Interviewer: What is the starting design, and how does it sit on its target?
The target is a KTSC domain-containing protein, possibly just one domain of it: MNLKPVSSSRMNAVGWENNTMFIKFKDGSVYAYMNVSESHYIDFINSPSLGSALARFDKIHPYHRV
The binder is an antibody Fv: VH: EVQLVESGGGLVQPGGSLRLSCAASGFTLSTNIMHWVRQAPGKGLEWVASIFPSFDLISYADSVKGRFTISADTSKNTAYLQMNSLRAEDTAVYYCARVKFFIDSGGKATYAMAYWGQGTLVTVSS VL: DIQMTQSPSSLSASVGDRVTITCRASQSIDSGLAWYQQKPGKAPKLLIYSASNLQSGVPSRFSGSRSGTDFTLTISSLQPEDFATYYCQQSDGYRNTYTFGQGTKVEIK

Structure prediction before any mutation:
């Protein structure tokens, strides 16, 4: 899994593998987002606002702290 | 096929050191949560340590903090448990386990230890 | 840390019996509890995740339930292959731990 550093007030990096998106936050926590297709992951990382994209993902994709 | 194979167990004196290996196949270890779980003879299961290598997320049970170090080598697809300052109460079969992520019947994300190795015996005795 | 108190420590039962094993968490873990079966000389096997969801390949005679912090594993009609030790575990990493209950040994009567 390739970790992509991101520019965000809350997030350090994101990764994707096997329909699962992972987010590492600046506080050191990691969350797994389930049922994320590769195309949805690409849309997420190319979003002009990662905070807004994440708010949308929180409503659609099951997630849990790792 | 997912497989986990532990090795490196043996007889060691109190105060000694031992390194256990968990060789993984059928999946990429670095993108999975791996655990070490031990079982003393005739006793129950005890969680020891966990690692998520891609994020360097590491946790230890209080009983082993400062003495044990969990690590992974992504090029060998292998997790390790370095055990130092061993005590008689560390005598156990040591299992490695892989977490699987699930979506439960209520639509919630959760996880459990779905894959286990066969275990390797560590005996700490004079 | 979260304590997982499992009862009974052992029980004797006959083939065909209904068996109930309980597990209490010392604080809320939501539904983040797994059940495992272990036979002598073998690794544990996942039976149930998220309190009540059967792992693939597990017979339907196994079921799990939750009431608050009290969790139950039920075997509706015990089979010869079900004589084993059963463990609950808080499996979602609450307080960065993954505590097991002490186990329940189910023996043939």
């Amino acid at each position: 899994m390739n970790l992509k550093p991101v520019s965000s007030s809350r997030m350090n990096a994101v990764g994707w593998e096997n329909n699962t998106m992972f987010i590492k936050f600046k506080d050191g926590s990691v969350y797994a987002y389930m049922n994320v297709s590769e195309s949805h992951y690409i849309d997420f990382i190319n979003s002009p606002s990662l905070g807004s994209a994440l708010a949308r993902f929180d409503k659609i994709h099951p997630y849990h702290r790792v | 096929e997912v497989q986990l194979v532990e090795s490196g167990g043996g007889l060691v004196q109190p105060g000694g050191s031992l390194r256990l290996s968990c060789a993984a196949s059928g999946f990429t270890l670095s993108t999975n949560i791996m655990h070490w779980v031990r079982q003393a003879p005739g006793k129950g299961l005890e969680w020891v340590a966990s690692i998520f290598p891609s994020f360097d997320l590491i946790s230890y049970a209080d009983s082993v903090k400062g003495r044990f170090t969990i690590s992974a080598d992504t090029s060998k697809n292998t997790a390790y448990l370095q055990m130092n300052s061993l005590r008689a109460e560390d005598t156990a079969v040591y299992y490695c386990a892989r977490v699987k992520f699930f979506i439960d019947s209520g639509g919630k994300a959760t996880y459990a230890m779905a894959y286990w190795g066969q275990g390797t015996l560590v005996t700490v005795s004079s | 840390d979260i304590q997982m108190t499992q009862s009974p420590s052992s029980l004797s039962a006959s083939v065909g019996d209904r068996v109930t094993i309980t597990c209490r968490a010392s604080q809320s873990i939501d539904s983040g509890l797994a059940w495992y079966q272990q036979k002598p000389g073998k690794a544990p096997k996942l039976l149930i995740y998220s309190a009540s969801n059967l792992q693939s390949g597990v017979p339907s005679r196994f079921s799990g339930s939750r009431s608050g912090t009290d969790f139950t594993l039920t075997i509706s009609s015990l089979q010869p292959e079900d004589f084993a030790t059963y463990y609950c575990q808080q499996s979602d990493g609450y307080r960065n731990t993954y505590t097991f209950g002490q186990g329940t040994k189910v023996e043939i009567k």

Designer: All structures and binding effects here are computer predictions, not measurements. Numbering runs sequentially along each chain, and HC and LC mark the antibody's heavy and light chains.

The heavy chain makes most of the contact. HC Phe52, Phe55, Leu57 and Phe101 cover a hydrophobic patch on the target's strands, around Phe22, Val30, Ala32 and Met34. HC Thr31 hydrogen-bonds to target Glu17, while CDR-H3 and LC Asp92 meet the target's tail, from Pro62 onward.

Interviewer: What happens with HC I33F?

Designer: Predicted affinity decreases, so the starting design remains the baseline, the best so far. The isoleucine in CDR-H1 rests against target Val66, and phenylalanine does the same. HC Tyr111, however, trades its contact with target His64 for one with Val66. The larger ring may rearrange its neighbors without finding a new partner itself.

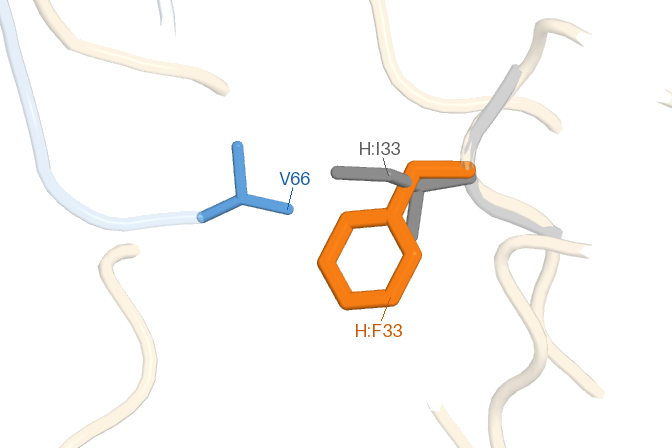
HC I33F beside target Val66, with the old side chain gray, the new one orange and target residues blue. Dashes in these pictures mark polar contacts in a single prediction; some don't hold up in repeat predictions, and the text doesn't count them.

Interviewer: And HC S54N, in CDR-H2?

Designer: Predicted binding is weaker. Serine only grazes target Met1 and Leu3, whereas asparagine lies against Met1 and hydrogen-bonds to its backbone. That looks like a gain, so the contacts don't explain the result.

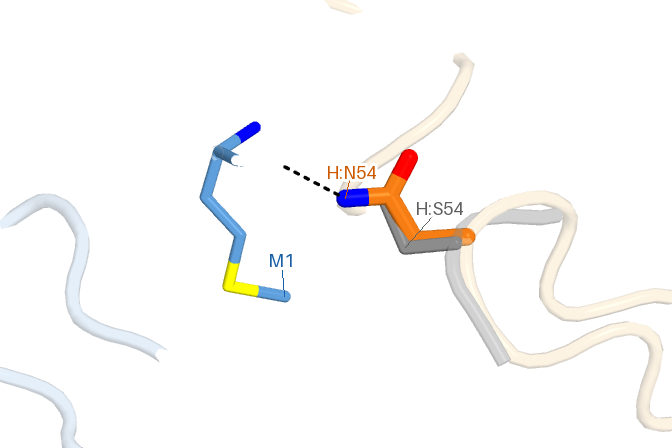
HC S54N with target Met1.

Interviewer: How does HC A109P fare?

Designer: It is computed to be strongly unfavorable. The alanine in CDR-H3 nestles against target Pro62 and Tyr63, but with proline the complex can't be placed reliably. Proline restricts the backbone and lacks an amide hydrogen, either of which could matter here.

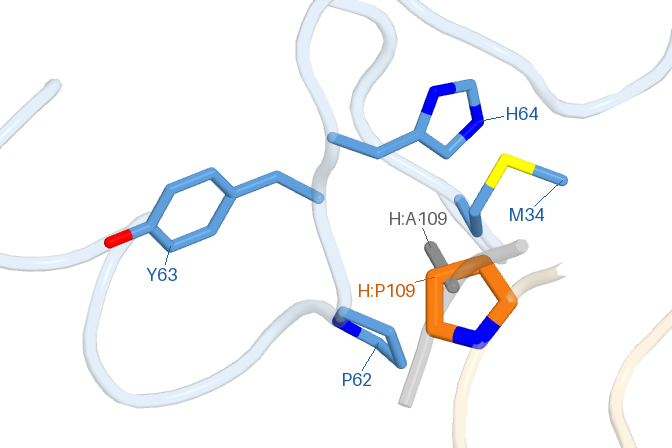
HC A109P with target Met34, Pro62, Tyr63 and His64.

Interviewer: What about HC F52L?

Designer: Predicted affinity decreases sharply. The CDR-H2 phenylalanine touches both Phe22 and Val66 of the target, and leucine leaves the binding mode uncertain. I infer that a smaller aliphatic side chain can't replace the ring's broad surface.

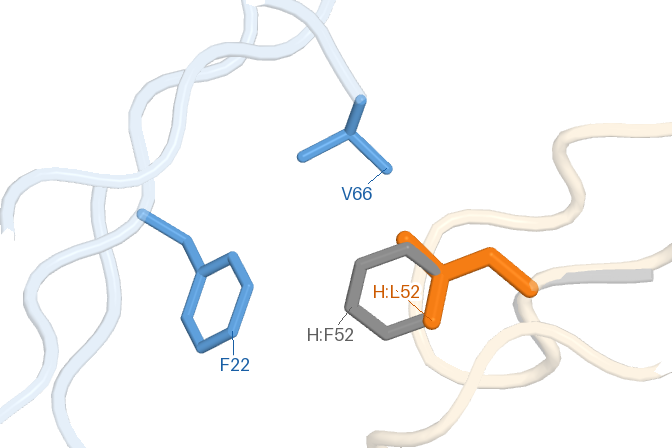
HC F52L with target Phe22 and Val66.

Interviewer: What does LC N96R do?

Designer: It is predicted to be helpful, and this variant becomes the baseline. The asparagine in CDR-L3 has no lasting contact with the target, while arginine just reaches Val66. That residue ends the target sequence, so attraction to a terminal carboxylate is conceivable, but such a faint contact doesn't establish a cause.

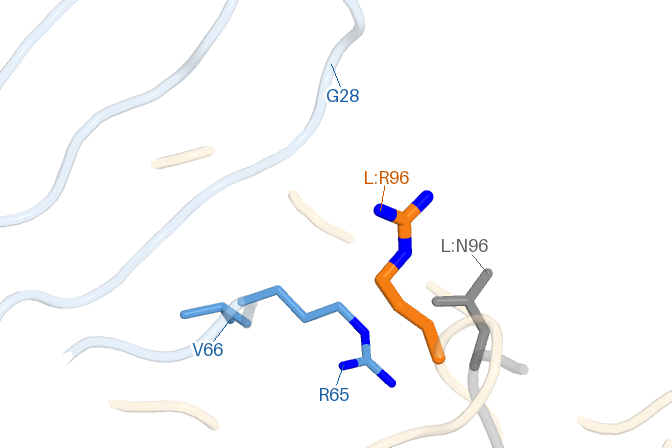
LC N96R with target Gly28, Arg65 and Val66.

Interviewer: With that arginine in place, how does HC F52I compare?

Designer: Predicted binding is much weaker. In this baseline, the phenylalanine spans target Met1, Phe22 and Val66, and isoleucine keeps only Val66. HC Phe101 also loses target Phe22, and HC Thr31 shifts its packing from Glu17 to Phe22. Taken with the leucine result, this suggests the ring organizes the hydrophobic center of the interface.

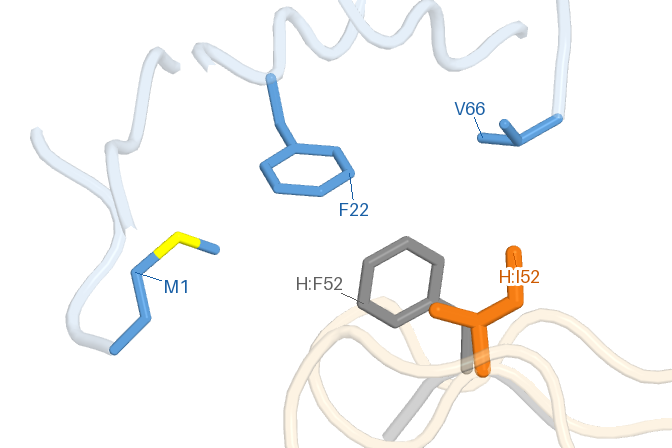
HC F52I with target Met1, Phe22 and Val66.

Interviewer: And LC G93K?

Designer: That swap is computed to be unfavorable. The CDR-L3 glycine brushes target Arg65. Lysine lies against target His64 instead, and HC Ala109 also picks up His64. A positive charge near Arg65 might outweigh those added contacts, though that is only an inference.

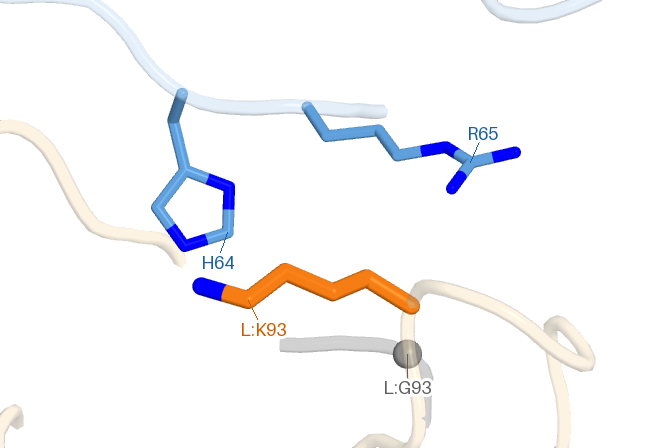
LC G93K with target His64 and Arg65.

Interviewer: What comes of combining HC I103S/A109P/Y111S?

Designer: The combination is predicted to be very harmful. In the baseline, HC Ile103 covers target Met34 and Pro62, HC Ala109 meets Pro62 and Tyr63, and HC Tyr111 leans on His64. The variant has no dependable docked arrangement. Proline is already unfavorable alone, so this says little about either serine.

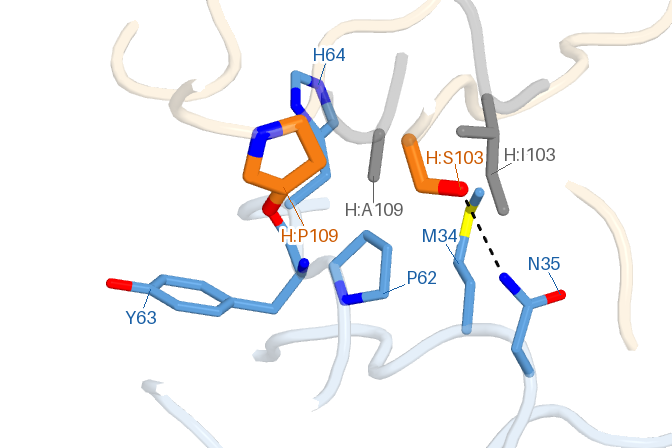
HC A109P and I103S with target Met34, Asn35, Pro62, Tyr63 and His64.

Interviewer: And HC L57I/I103L/Y111D?

Designer: Predicted affinity decreases greatly. The original residues touch target Val30, the Met34 and Pro62 pair, and His64, respectively, but the variant's placement is too uncertain to describe. Two swaps reshape hydrophobic side chains and the third replaces a ring with a charge, and their effects can't be separated.

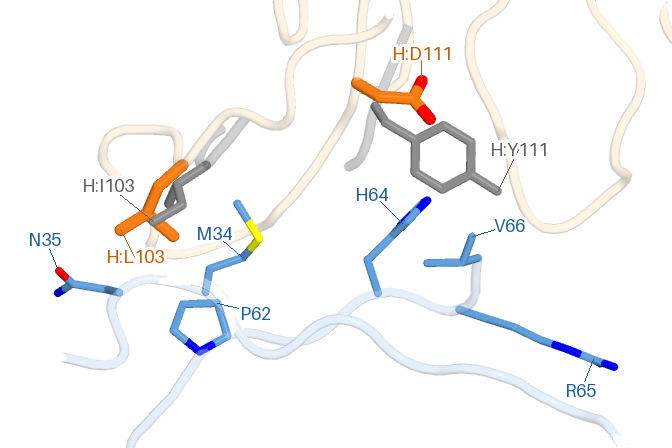
HC I103L and Y111D with target Met34, Asn35, Pro62, His64, Arg65 and Val66.

Interviewer: What does HC A109G do by itself?

Designer: It is computed to be highly unfavorable, and no trustworthy structure of the complex emerges. Glycine removes the methyl group from the residue that sits against target Pro62 and Tyr63, and it loosens the backbone. With the surrounding residues as they are, either change might unsettle the loop.

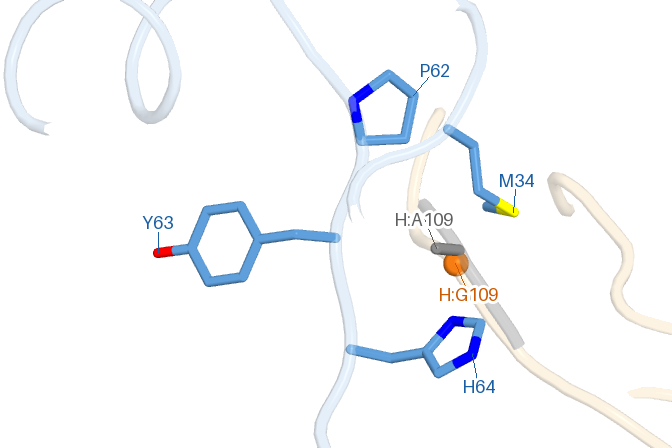
HC A109G with target Met34, Pro62, Tyr63 and His64.

Interviewer: How about HC T31L/F102T together with LC D92S?

Designer: Predicted binding is far weaker. HC Leu31 spreads over target Met1, Gly15, Trp16, Glu17 and Phe22, but it can't make threonine's hydrogen bond to Glu17. LC Ser92 loses the aspartate's hydrogen bond and contact with target His64. HC residue 102 only skims target Met34 either way.

Elsewhere, HC Asn32 bonds to Glu17, and HC Ser54 and Lys108 gain contacts, while HC Ile33, Phe55 and Phe101 lose target Val66, Met1 and Ala32, respectively. The lost polar anchors and shifted packing are plausible causes, but no single swap can be blamed.

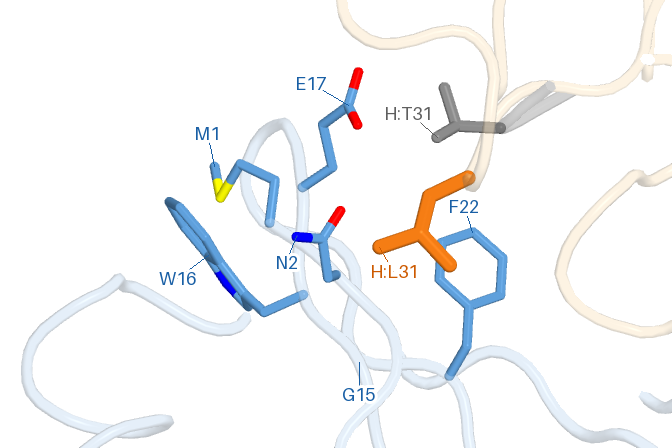
HC T31L with target Met1, Asn2, Gly15, Trp16, Glu17 and Phe22.

Interviewer: What is the result for HC A109Q?

Designer: Predicted affinity decreases steeply, and the model can't settle on how the two proteins meet. Glutamine is long and polar, so it may not fit where alanine tucks against target Pro62 and Tyr63. Since glycine also fares badly, size can't be the whole explanation at this position.

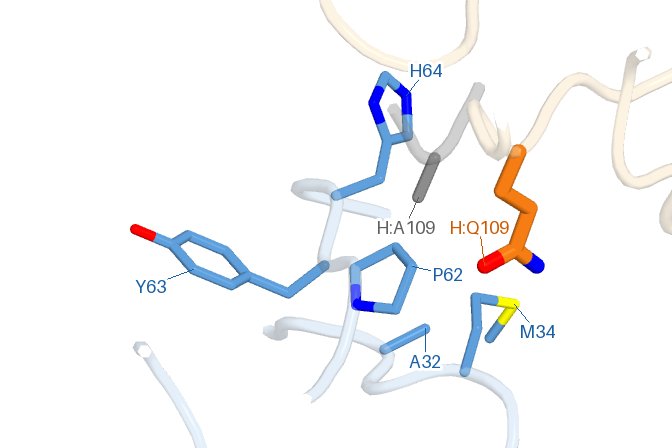
HC A109Q with target Ala32, Met34, Pro62, Tyr63 and His64.

Interviewer: And next door, HC K108V?

Designer: It is predicted to be harmful. Lysine has only a glancing contact with target Pro62, and valine has no persistent one. So small a change explains little, although a beta-branched residue might alter the shape of CDR-H3.

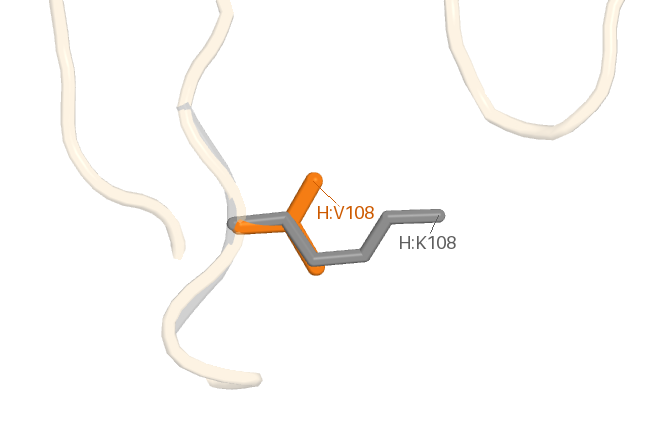
HC K108V, with no target residue close enough to be drawn.

Interviewer: What does HC A109P do alone on the baseline carrying LC Arg96?

Designer: Here too, predicted binding is much weaker. This time the proline can be placed, retaining target Pro62 and Tyr63 and adding His64. The extra contact doesn't account for the loss, which leaves proline's backbone restrictions as a possible reason.

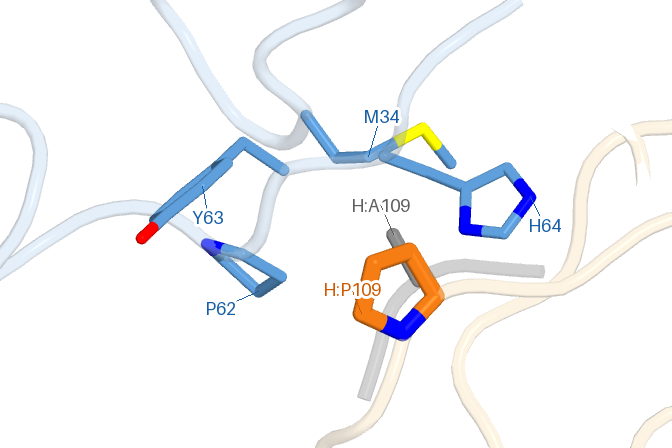
HC A109P with target Met34, Pro62, Tyr63 and His64.

Interviewer: How does HC T31S turn out?

Designer: Predicted affinity increases, and the swap joins LC N96R in the baseline. Like threonine, serine touches target Met1 and hydrogen-bonds to Glu17. It gives up the packing against Glu17 but adds a hydrogen bond to the Met1 backbone. Dropping the methyl group may let this CDR-H1 residue settle between both polar partners.

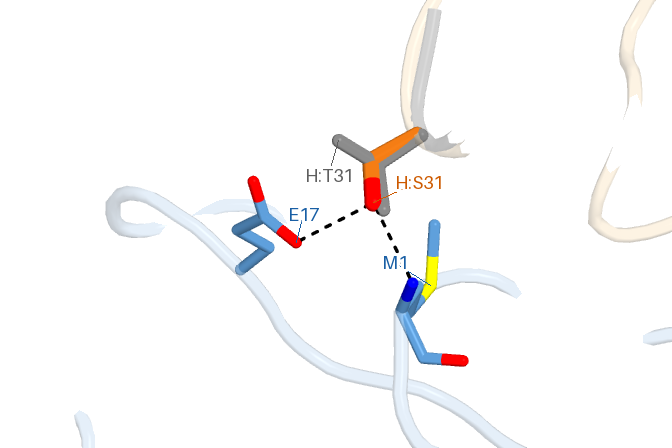
HC T31S with target Met1 and Glu17.

Interviewer: And HC A109G/Y111S with LC G93T?

Designer: Together they are computed to be favorable, and all three are carried forward. HC Gly109 replaces alanine's packing against target Pro62 and Tyr63 with a backbone-to-backbone hydrogen bond to Tyr63. HC Ser111 hydrogen-bonds to target His64, where tyrosine rests against His64 and Val66. LC Thr93 bonds to the backbone of target Arg65 and touches Val66, whereas the glycine in this baseline makes no stable contact.

In addition, HC Thr110 gains a backbone hydrogen bond to His64, and HC Phe101 extends to target Thr20 and His64. Smaller side chains may let CDR-H3 lie closer along the target's strand. HC A109G alone is very unfavorable on an earlier baseline, so its effect appears to depend on context, and the credit belongs to the set.

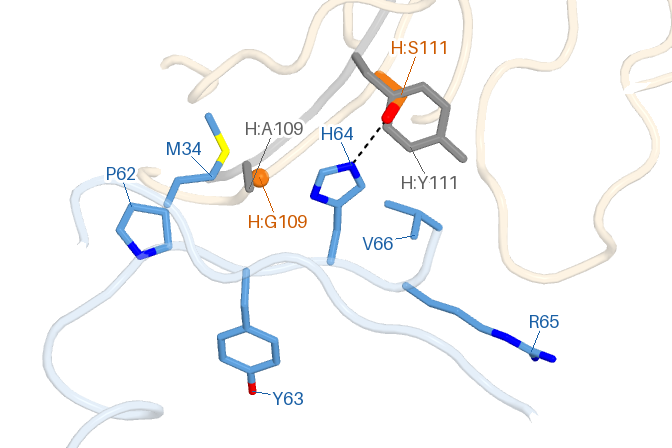
HC A109G and Y111S with target Met34, Pro62, Tyr63, His64, Arg65 and Val66.

Interviewer: Which design is best overall?

Designer: The one carrying HC T31S/A109G/Y111S and LC G93T/N96R. Its predicted binding is much stronger than the starting design's, and its interface is modelled with confidence.
Its sequence is: VH: EVQLVESGGGLVQPGGSLRLSCAASGFTLSSNIMHWVRQAPGKGLEWVASIFPSFDLISYADSVKGRFTISADTSKNTAYLQMNSLRAEDTAVYYCARVKFFIDSGGKGTSAMAYWGQGTLVTVSS VL: DIQMTQSPSSLSASVGDRVTITCRASQSIDSGLAWYQQKPGKAPKLLIYSASNLQSGVPSRFSGSRSGTDFTLTISSLQPEDFATYYCQQSDTYRRTYTFGQGTKVEIK

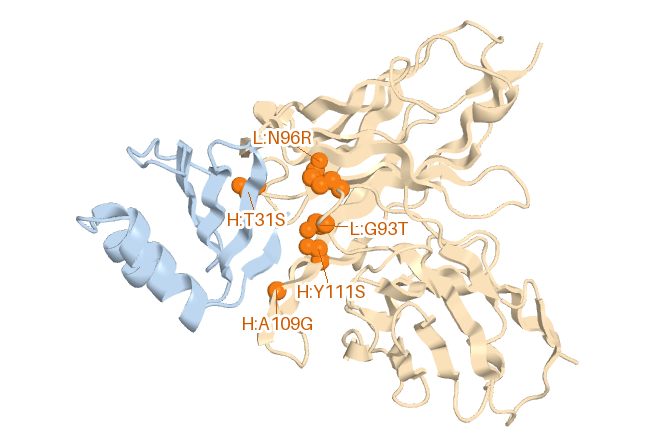
The whole final complex, with the target pale blue, the binder pale orange and side chains that differ from the start as orange spheres.

Interviewer: So what does this target want from a binder?

Designer: The predictions favor an aromatic center over target Phe22, formed by HC Phe52, Phe55 and Phe101, with the ring at 52 directly supported by single swaps. Aliphatic side chains surround it: HC Ile33 on target Val66, HC Leu57 on Val30, and HC Ile103 on Met34 and Pro62.

At the edges, the predictions favor small residues that make hydrogen bonds. HC Ser31 links target Met1 and Glu17, and HC Ser54 also bonds to Met1. HC Gly109, Thr110 and Ser111, together with LC Thr93, hold the target strand from Tyr63 to Arg65, largely through backbone atoms. Arginine is preferred to asparagine at LC 96, for unclear reasons.

They disfavor leucine or isoleucine at HC 52, proline or glutamine at HC 109, and glycine there as a lone swap. HC Phe33, Asn54 and Val108 and LC Lys93 are also worth avoiding. Several of these swaps add contacts yet weaken predicted binding, so each needs judging by how the whole interface fits.